Reading a Binding Surface: Edits to a Two-Helix Minibinder

The surface that the binder covers is helical and mostly acidic. Glu37, Glu98, Glu103, Glu105, Glu112, Asp121, Asp122 and Glu125 give it a strong negative character, while Phe40, Ile41, Phe101 and Ile102 form a greasy patch among them. A few positive residues, Lys44, Arg129 and Lys132, interrupt the pattern. The target is a MarR family transcriptional regulator from Eubacteriales, a family of DNA-binding proteins. The binder is a small protein of two helices joined by a loop.

Every structure here is computed, and every shift in binding is a prediction, not a measurement.

Target sequence: MKNIGKMIHVIDVKLKRKIDRLADEYNLTLIQFIAMEHIFIASKKGDVFQRDLEAALDVRRSTISNVLGILENKGYIRRESVVCDARLKKLVLTSAGESTFIEFEQRLAQDEAQDFQVFTDDEMETLLRLLKRLSETIK

Starting binder sequence: SRLEEVRDRLADLIIARRETRNELERVRRRRRRRGRDDPALRRAARELRARARELRREMSEAYNEYKELKARE

Here is the predicted structure of the unmutated complex.
Amino acid sequence: MKNIGKMIHVIDVKLKRKIDRLADEYNLTLIQFIAMEHIFIASKKGDVFQRDLEAALDVRRSTISNVLGILENKGYIRRESVVCDARLKKLVLTSAGESTFIEFEQRLAQDEAQDFQVFTDDEMETLLRLLKRLSETIK
Amino acid sequence: SRLEEVRDRLADLIIARRETRNELERVRRRRRRRGRDDPALRRAARELRARARELRREMSEAYNEYKELKARE
């Protein structure tokens, strides 16, 4: 019997630790960067509001309010009134926020590429397929 | 400025990479439904993987230029 569950847990802990160290270099937490990522991506399709992040990140309102407050205080996001309804405040990355997110994203992508160099493209495709099948089977 | 241009380039590349990844997942899902030997779906997956590799090279080049420009600030 292989202890696959333990192996997955150990790998997850290692990956999380590496990402947390990278986020610490920017004095930000992982959830804060994830919020910035969502704002960046979603803003290309339309206005982004706090409730969109609550839904997308599946977190409590108080958690996302705290995350957004920290990002705003650091100057990485701002809130803007929507033209058609001044009571609505959309979330926008500032220039500094966008630059910080881009740097983090690129460094994370480089680190991930180094970690997975041990696999061929075909091996990675197979691994992803098997992990997805496992994920869908576990209730 | 040149720094802003390269930053905008990186932003575009990040989005293109995510779009390519999303399309590859759509192709993989169709292959599971119709069988993995469908030649058109196999070719589409190969092309999307090649595009992903090209985007990674472009991002690495743009990021290197970004770092150089930032260092001069």

Each step below makes one edit to the incumbent, the best design so far, and asks how the result compares. An edit is kept only if the new design ranks better.

What happens if a greasy side chain in the middle of the first helix loses one carbon, through Ile14Val? The edited design is a poorer predicted binder, so Ile14 stays. In the incumbent, Ile14 rests against the target's Phe40, Phe101 and Glu105. With Val14, the model no longer settles on a placement that can be trusted. A likely reason is size: valine is smaller and offers less surface to the two phenylalanines.

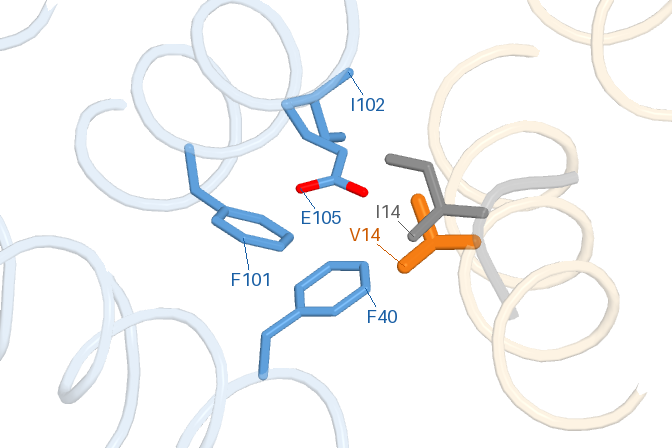
Ile14Val near target residues Phe40, Phe101, Ile102 and Glu105, with the old side chain in gray, the new one in orange and the target's residues in blue. In every panel, a dashed line is a polar contact in that particular model; only those that persist from model to model count as bonds in the text.

Near the start of the same helix, Arg7 lightly touches the target's Ser95 and Glu98. Would an aromatic ring do more there, as in Arg7Phe? The modelled interaction gets weaker, and the edit is dropped. Phe7 has no reliable position against the target. Phenylalanine cannot offer a positive charge to Glu98, which may be part of the cost.

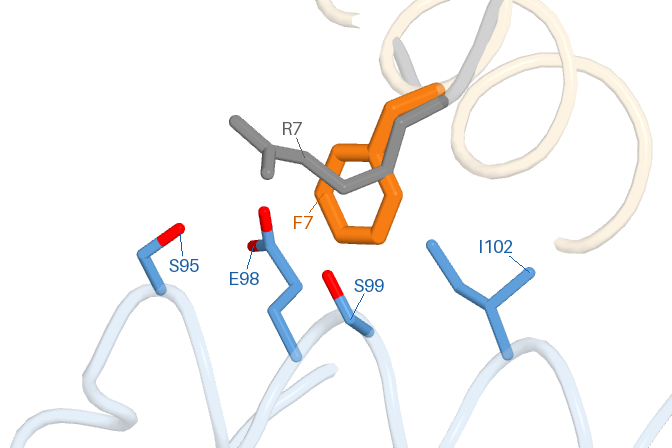
Arg7Phe, with the variant laid onto the earlier design's pose, near target residues Ser95, Glu98, Ser99 and Ile102.

The loop between the helices carries Arg36. How does the design respond to Arg36Trp? Predicted affinity increases, and Trp36 joins the incumbent. Arg36 sat close to the target's Arg129, positive beside positive. Trp36 instead lies against Arg129 and Glu125, and the binder's Arg49 now also rests on Glu125. The gain plausibly comes from removing a repulsion and adding a broad aromatic surface.

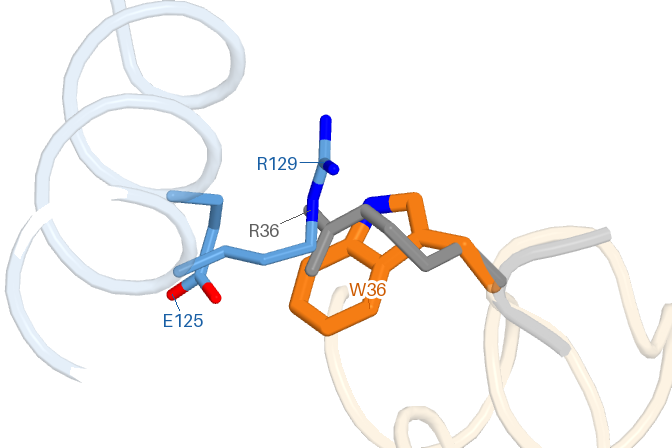
Arg36Trp, with the old binder laid onto the new pose, near target residues Glu125 and Arg129.

On the second helix, Tyr63 lies against the target's Ile102, Glu103 and Gln106. With acidic Glu103 so close, does a positive charge serve better, as in Tyr63Arg? The design ranks far worse, and Tyr63 remains. The model finds no dependable placement for Arg63. An opposite charge near Glu103 evidently does not make up for what the tyrosine provided, perhaps its aromatic ring.

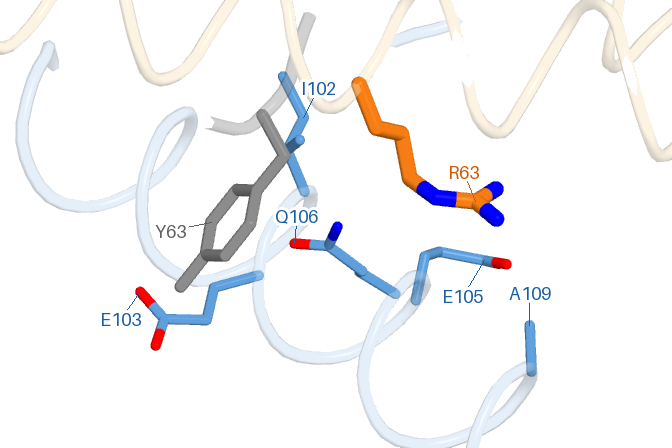
Tyr63Arg near target residues Ile102, Glu103, Glu105, Gln106 and Ala109.

If charge is the wrong thing to vary at this position, what about a purely greasy side chain, Tyr63Leu? This edit too is predicted to weaken binding by a large margin, and it is not kept. Leu63, like Arg63, leaves the model without a convincing pose. Leucine is greasy but has no ring, so both results fit the idea that an aromatic side chain matters beside Ile102, Glu103 and Gln106.

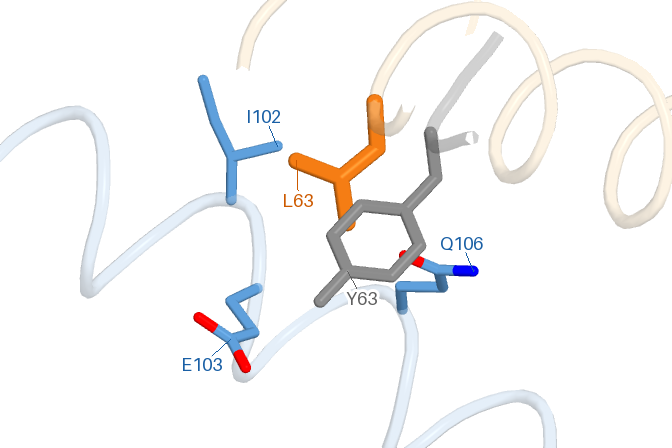
Tyr63Leu near target residues Ile102, Glu103 and Gln106.

Arg49, also on the second helix, has a salt bridge with the target's Glu125 and lies against Asp121. What does Arg49Tyr do to that arrangement? The modelled interaction gets much stronger, and Tyr49 is carried forward. The salt bridge is gone, but Tyr49 hydrogen-bonds to Glu125 and rests on Asp121, Met124 and Glu125. Elsewhere, Arg7 now reaches Phe40, Arg46 forms a salt bridge with Asp122, and Tyr66 hydrogen-bonds to Glu98. Tyrosine can combine a ring for Met124 with a polar group for Glu125, which may explain part of the gain.

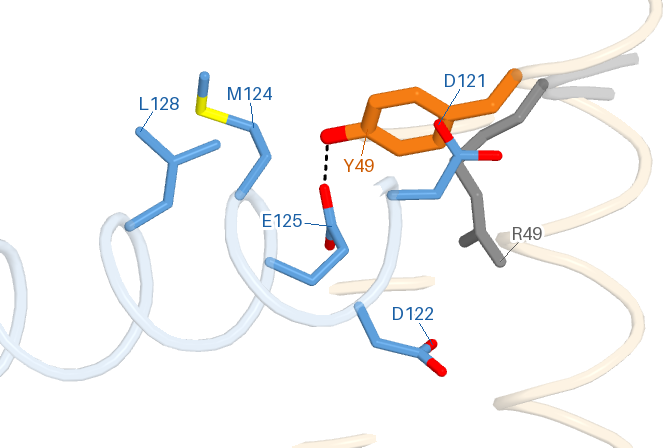
Arg49Tyr near target residues Asp121, Asp122, Met124, Glu125 and Leu128.

Leu24, on the first helix, only grazes the target's Glu125. Does its exact shape matter, as tested by Leu24Ile? Predicted affinity decreases sharply, and Leu24 stays. The whole pose shifts. Arg7 gives up Phe40 and Glu98 for hydrogen bonds to Ser95 and Ser99, Asp12 loses its salt bridge with Lys44, and Asp8 ends up near Glu98, negative beside negative. Why so small a change at residue 24 should cause this is not clear from the contacts.

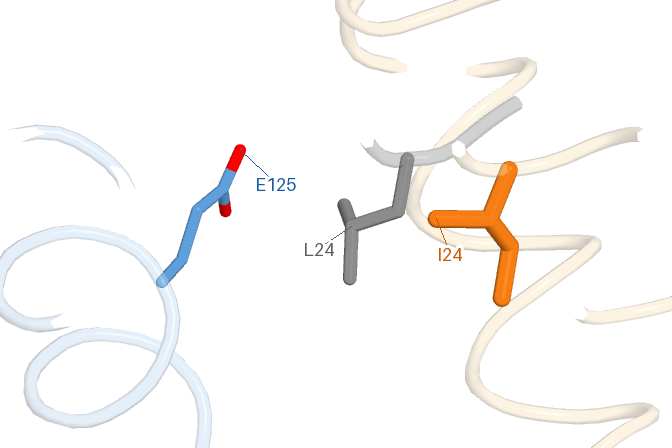
Leu24Ile near target residue Glu125.

Arg42, at the second helix, forms a salt bridge with the target's Asp122. Can another positive residue stand in for it, as in Arg42Lys? The predicted affinity barely moves, so the incumbent is unchanged. Lys42 just brushes Asp122, without the salt bridge. That contact therefore seems to contribute little to the prediction.

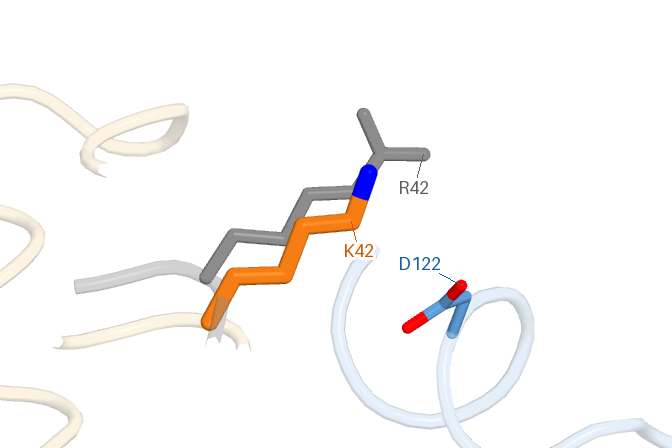
Arg42Lys near target residue Asp122.

Arg7 now rests on the target's Phe40 and Glu98 and has a salt bridge with Glu98. What if the charge is kept and the side chain changed, as in Arg7Lys? The two designs rank about level, and Arg7 stays. Lys7 keeps the salt bridge with Glu98 but leaves Phe40, and Tyr66 loses its contacts with Glu98. Set beside the earlier phenylalanine, this suggests that the positive charge is the feature to preserve here.

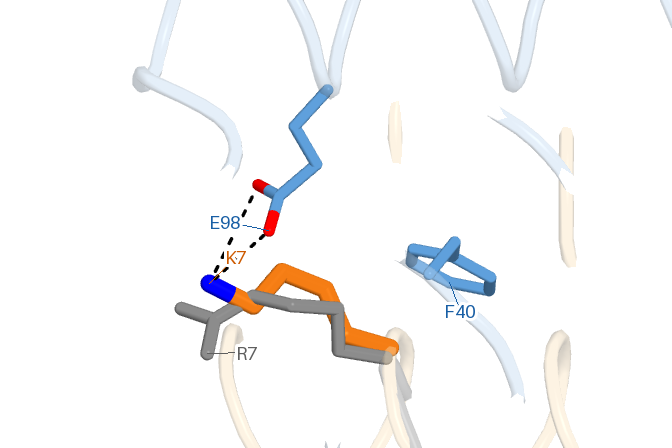
Arg7Lys near target residues Phe40 and Glu98.

Arg56, on the second helix, lies against the target's Ala113. How does the interface take a reversal of charge, Arg56Asp? It is a far poorer predicted binder, and the edit is discarded. Asp56 holds no steady contact with the target. Arg7 moves from Phe40 to Ser99 and Ile102, Asp12 loses Lys44, and Ile14 loses Ile41. Ala113 sits next to Glu112 in the sequence, so a negative side chain is probably unwelcome in this acidic neighborhood.

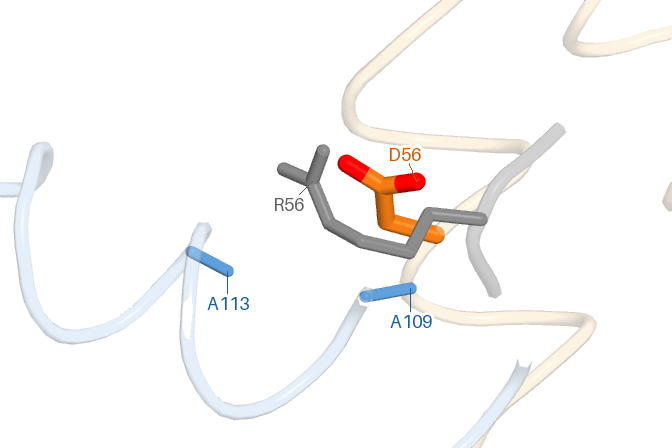
Arg56Asp near target residues Ala109 and Ala113.

Ser60 makes a hydrogen bond to the target's Gln106. Is that bond needed, or can it be removed with Ser60Ala? Binding is predicted to stay about as strong, and the incumbent keeps Ser60. Ala60 has no side-chain group for hydrogen bonding and only skims Gln106. The bond looks dispensable, perhaps because such a polar contact replaces one that water could otherwise make.

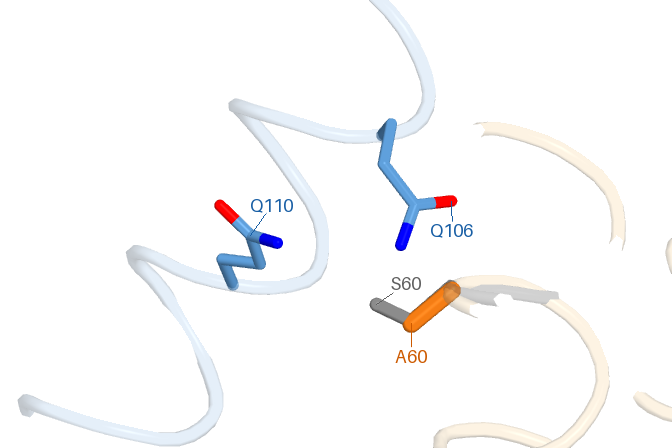
Ser60Ala near target residues Gln106 and Gln110.

Back at position 49, Tyr49 touches Asp121, Met124 and Glu125. Would an acid be tolerated there, as in Tyr49Glu? The design ranks far worse, and Tyr49 is retained. The model gives Glu49 no trustworthy position. The natural inference is repulsion: a negative side chain would face the target's own Asp121 and Glu125, and the tyrosine's ring is lost as well.

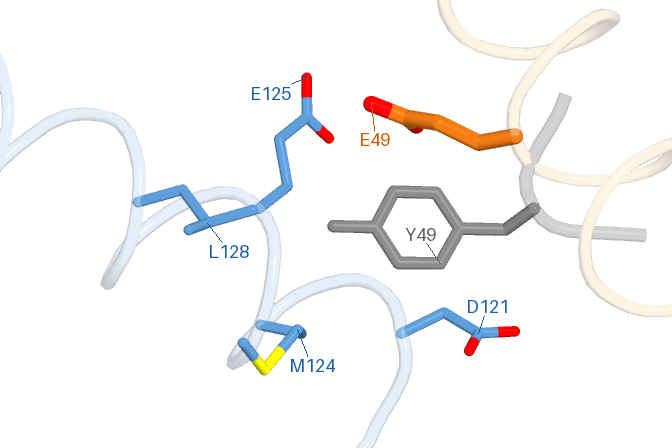
Tyr49Glu near target residues Asp121, Met124, Glu125 and Leu128.

Arg28, on the first helix, lies against the target's Glu125 and has a salt bridge with it. Tyrosine proved useful opposite the same glutamate at position 49, so does Arg28Tyr help too? It is predicted to weaken binding, and Arg28 is kept. The pose shifts, and Tyr28 turns to Lys132 and Glu136, with a hydrogen bond to the backbone of Arg133. Arg32 exchanges Lys132 for a salt bridge with Glu136, while Trp36 loses Glu125. The new contacts do not compensate, possibly because the positive charge facing Glu125 is gone.

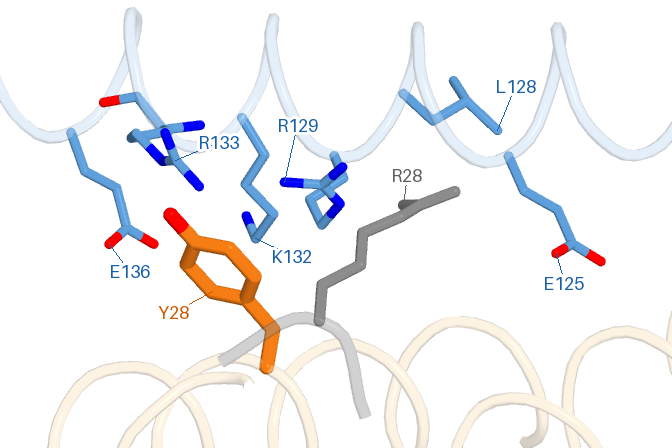
Arg28Tyr near target residues Glu125, Leu128, Arg129, Lys132, Arg133 and Glu136.

Position 14 comes up again, this time with a side chain as large as the original but branched differently. What does Ile14Leu do? It is a better predicted binder, and Leu14 enters the incumbent. Ile14 was lying against Phe40, Ile41 and Phe101. Leu14 keeps all of these and adds Glu105, while Arg17 gains a salt bridge with Glu37. Since the side chain's size and greasiness are unchanged, its shape probably makes the difference, by fitting the patch more fully.

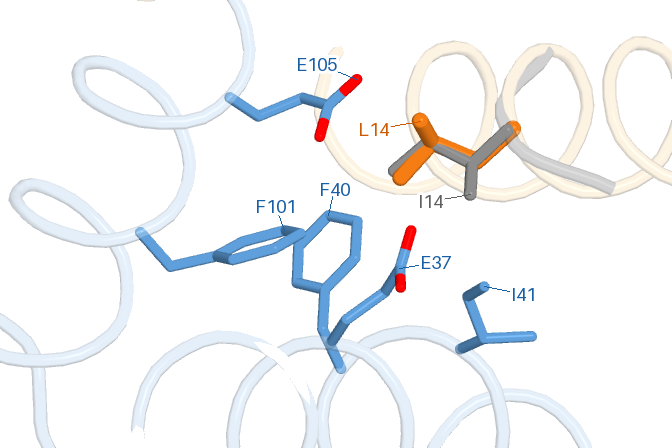
Ile14Leu near target residues Glu37, Phe40, Ile41, Phe101 and Glu105.

Arg17 now has salt bridges with both Glu37 and Glu105. Can histidine take over, as in Arg17His? Predicted affinity falls steeply, and Arg17 stays. His17 keeps no steady contact with the target. Around it, Leu10 loses Phe40 and Tyr49 loses Glu125, while Glu25, Arg31 and Arg32 pick up salt bridges that do not rescue the design. Histidine is shorter and mostly uncharged at neutral pH, so it is a weak partner for two glutamates.

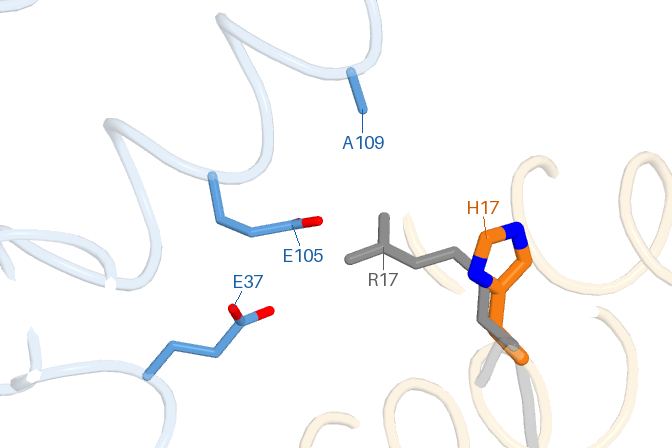
Arg17His near target residues Glu37, Glu105 and Ala109.

Trp36 lies against the target's Glu125 and Arg129. Since Arg129 is positive, might a negative residue pair with it better, as in Trp36Glu? The modelled interaction gets far weaker, and Trp36 remains. Glu36 does form salt bridges with Arg129 and Arg133, but it leaves Glu125, and Arg17 loses its salt bridge with Glu37. The new charge pairs apparently do not repay the loss of the broad aromatic surface.

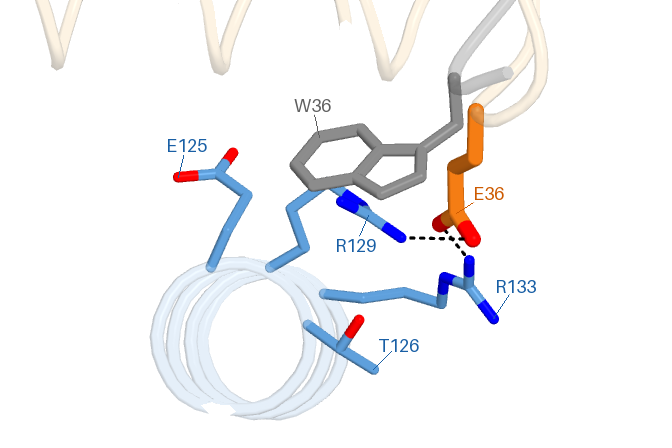
Trp36Glu near target residues Glu125, Thr126, Arg129 and Arg133.

With Leu14 in place, does Arg42Lys behave any differently than before? It again ranks level with the incumbent, which is left as it is. In this pose Arg42 itself only grazes Asp122, and Lys42 does the same. With charge and contact both alike, there is little to separate the two.

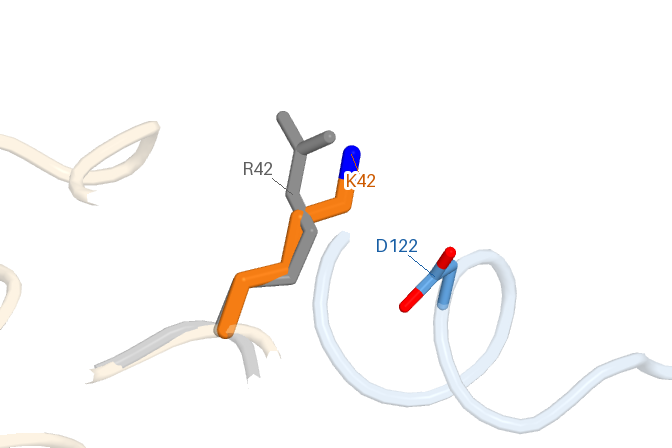
Arg42Lys in the later design, near target residue Asp122.

Histidine at position 17 changed both charge and size. What if the charge stays, as in Arg17Lys? Predicted affinity holds about steady, so Arg17 is kept. Lys17 retains the salt bridge with Glu105 but loses the one with Glu37. A full positive charge near Glu105 seems to be what counts here, and the link to Glu37 looks like an extra.

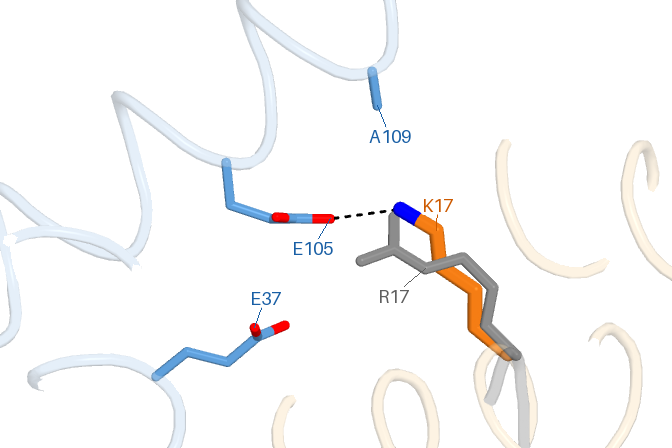
Arg17Lys near target residues Glu37, Glu105 and Ala109.

The best design overall is therefore the starting binder with Arg36Trp, Arg49Tyr and Ile14Leu. It is predicted to bind far better than the start, with a confidently modelled interface, though whether it binds in reality is unknown.

Final binder sequence: SRLEEVRDRLADLLIARRETRNELERVRRRRRRRGWDDPALRRAARELYARARELRREMSEAYNEYKELKARE

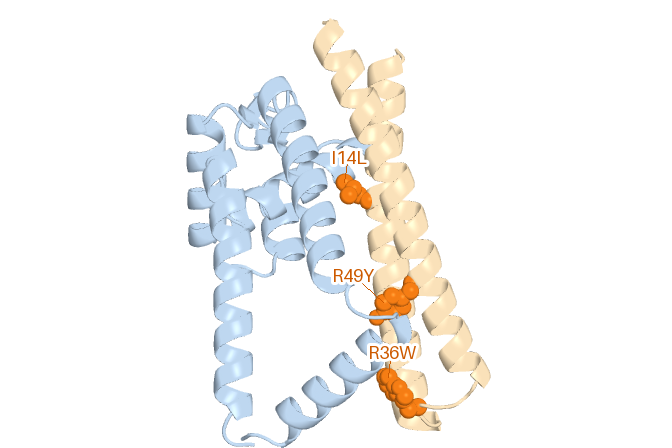
The whole final complex, with the target in pale blue, the binder in pale orange and the side chains that differ from the start shown as orange spheres.

What, then, does this target want from a binder? The predictions favor a greasy, well-shaped side chain at position 14, against Phe40, Ile41 and Phe101: leucine ranks above isoleucine, and the smaller valine did worse than isoleucine. They favor aromatic side chains at three places. Tyr63 beside Ile102, Glu103 and Gln106 could not be replaced by arginine or leucine. Tyr49 beside Asp121, Met124 and Glu125 outranks both arginine and glutamate. Trp36 over Glu125 and Arg129 outranks the same two residues.

Around these, the acidic surface favors positive charge. Positions 7 and 17 accept either arginine or lysine, but phenylalanine at 7 and histidine at 17 cost predicted affinity. Arg28, facing Glu125, is preferred to tyrosine, so an aromatic residue that suits one position near a glutamate need not suit another. Position 42 tolerates lysine, and Ser60 can lose its hydrogen bond at no clear cost.

The main thing to avoid is negative charge on the binder: aspartate at 56 and glutamate at 49 or 36 all rank far worse, even though Glu36 finds positive partners. A new salt bridge is thus no guarantee of a better design. Leu24 is also best left alone, although its contacts do not show why. Other contacts in the final model, such as Asp12 with Lys44 and Arg53 with Asp121, were never edited directly, so their importance remains open.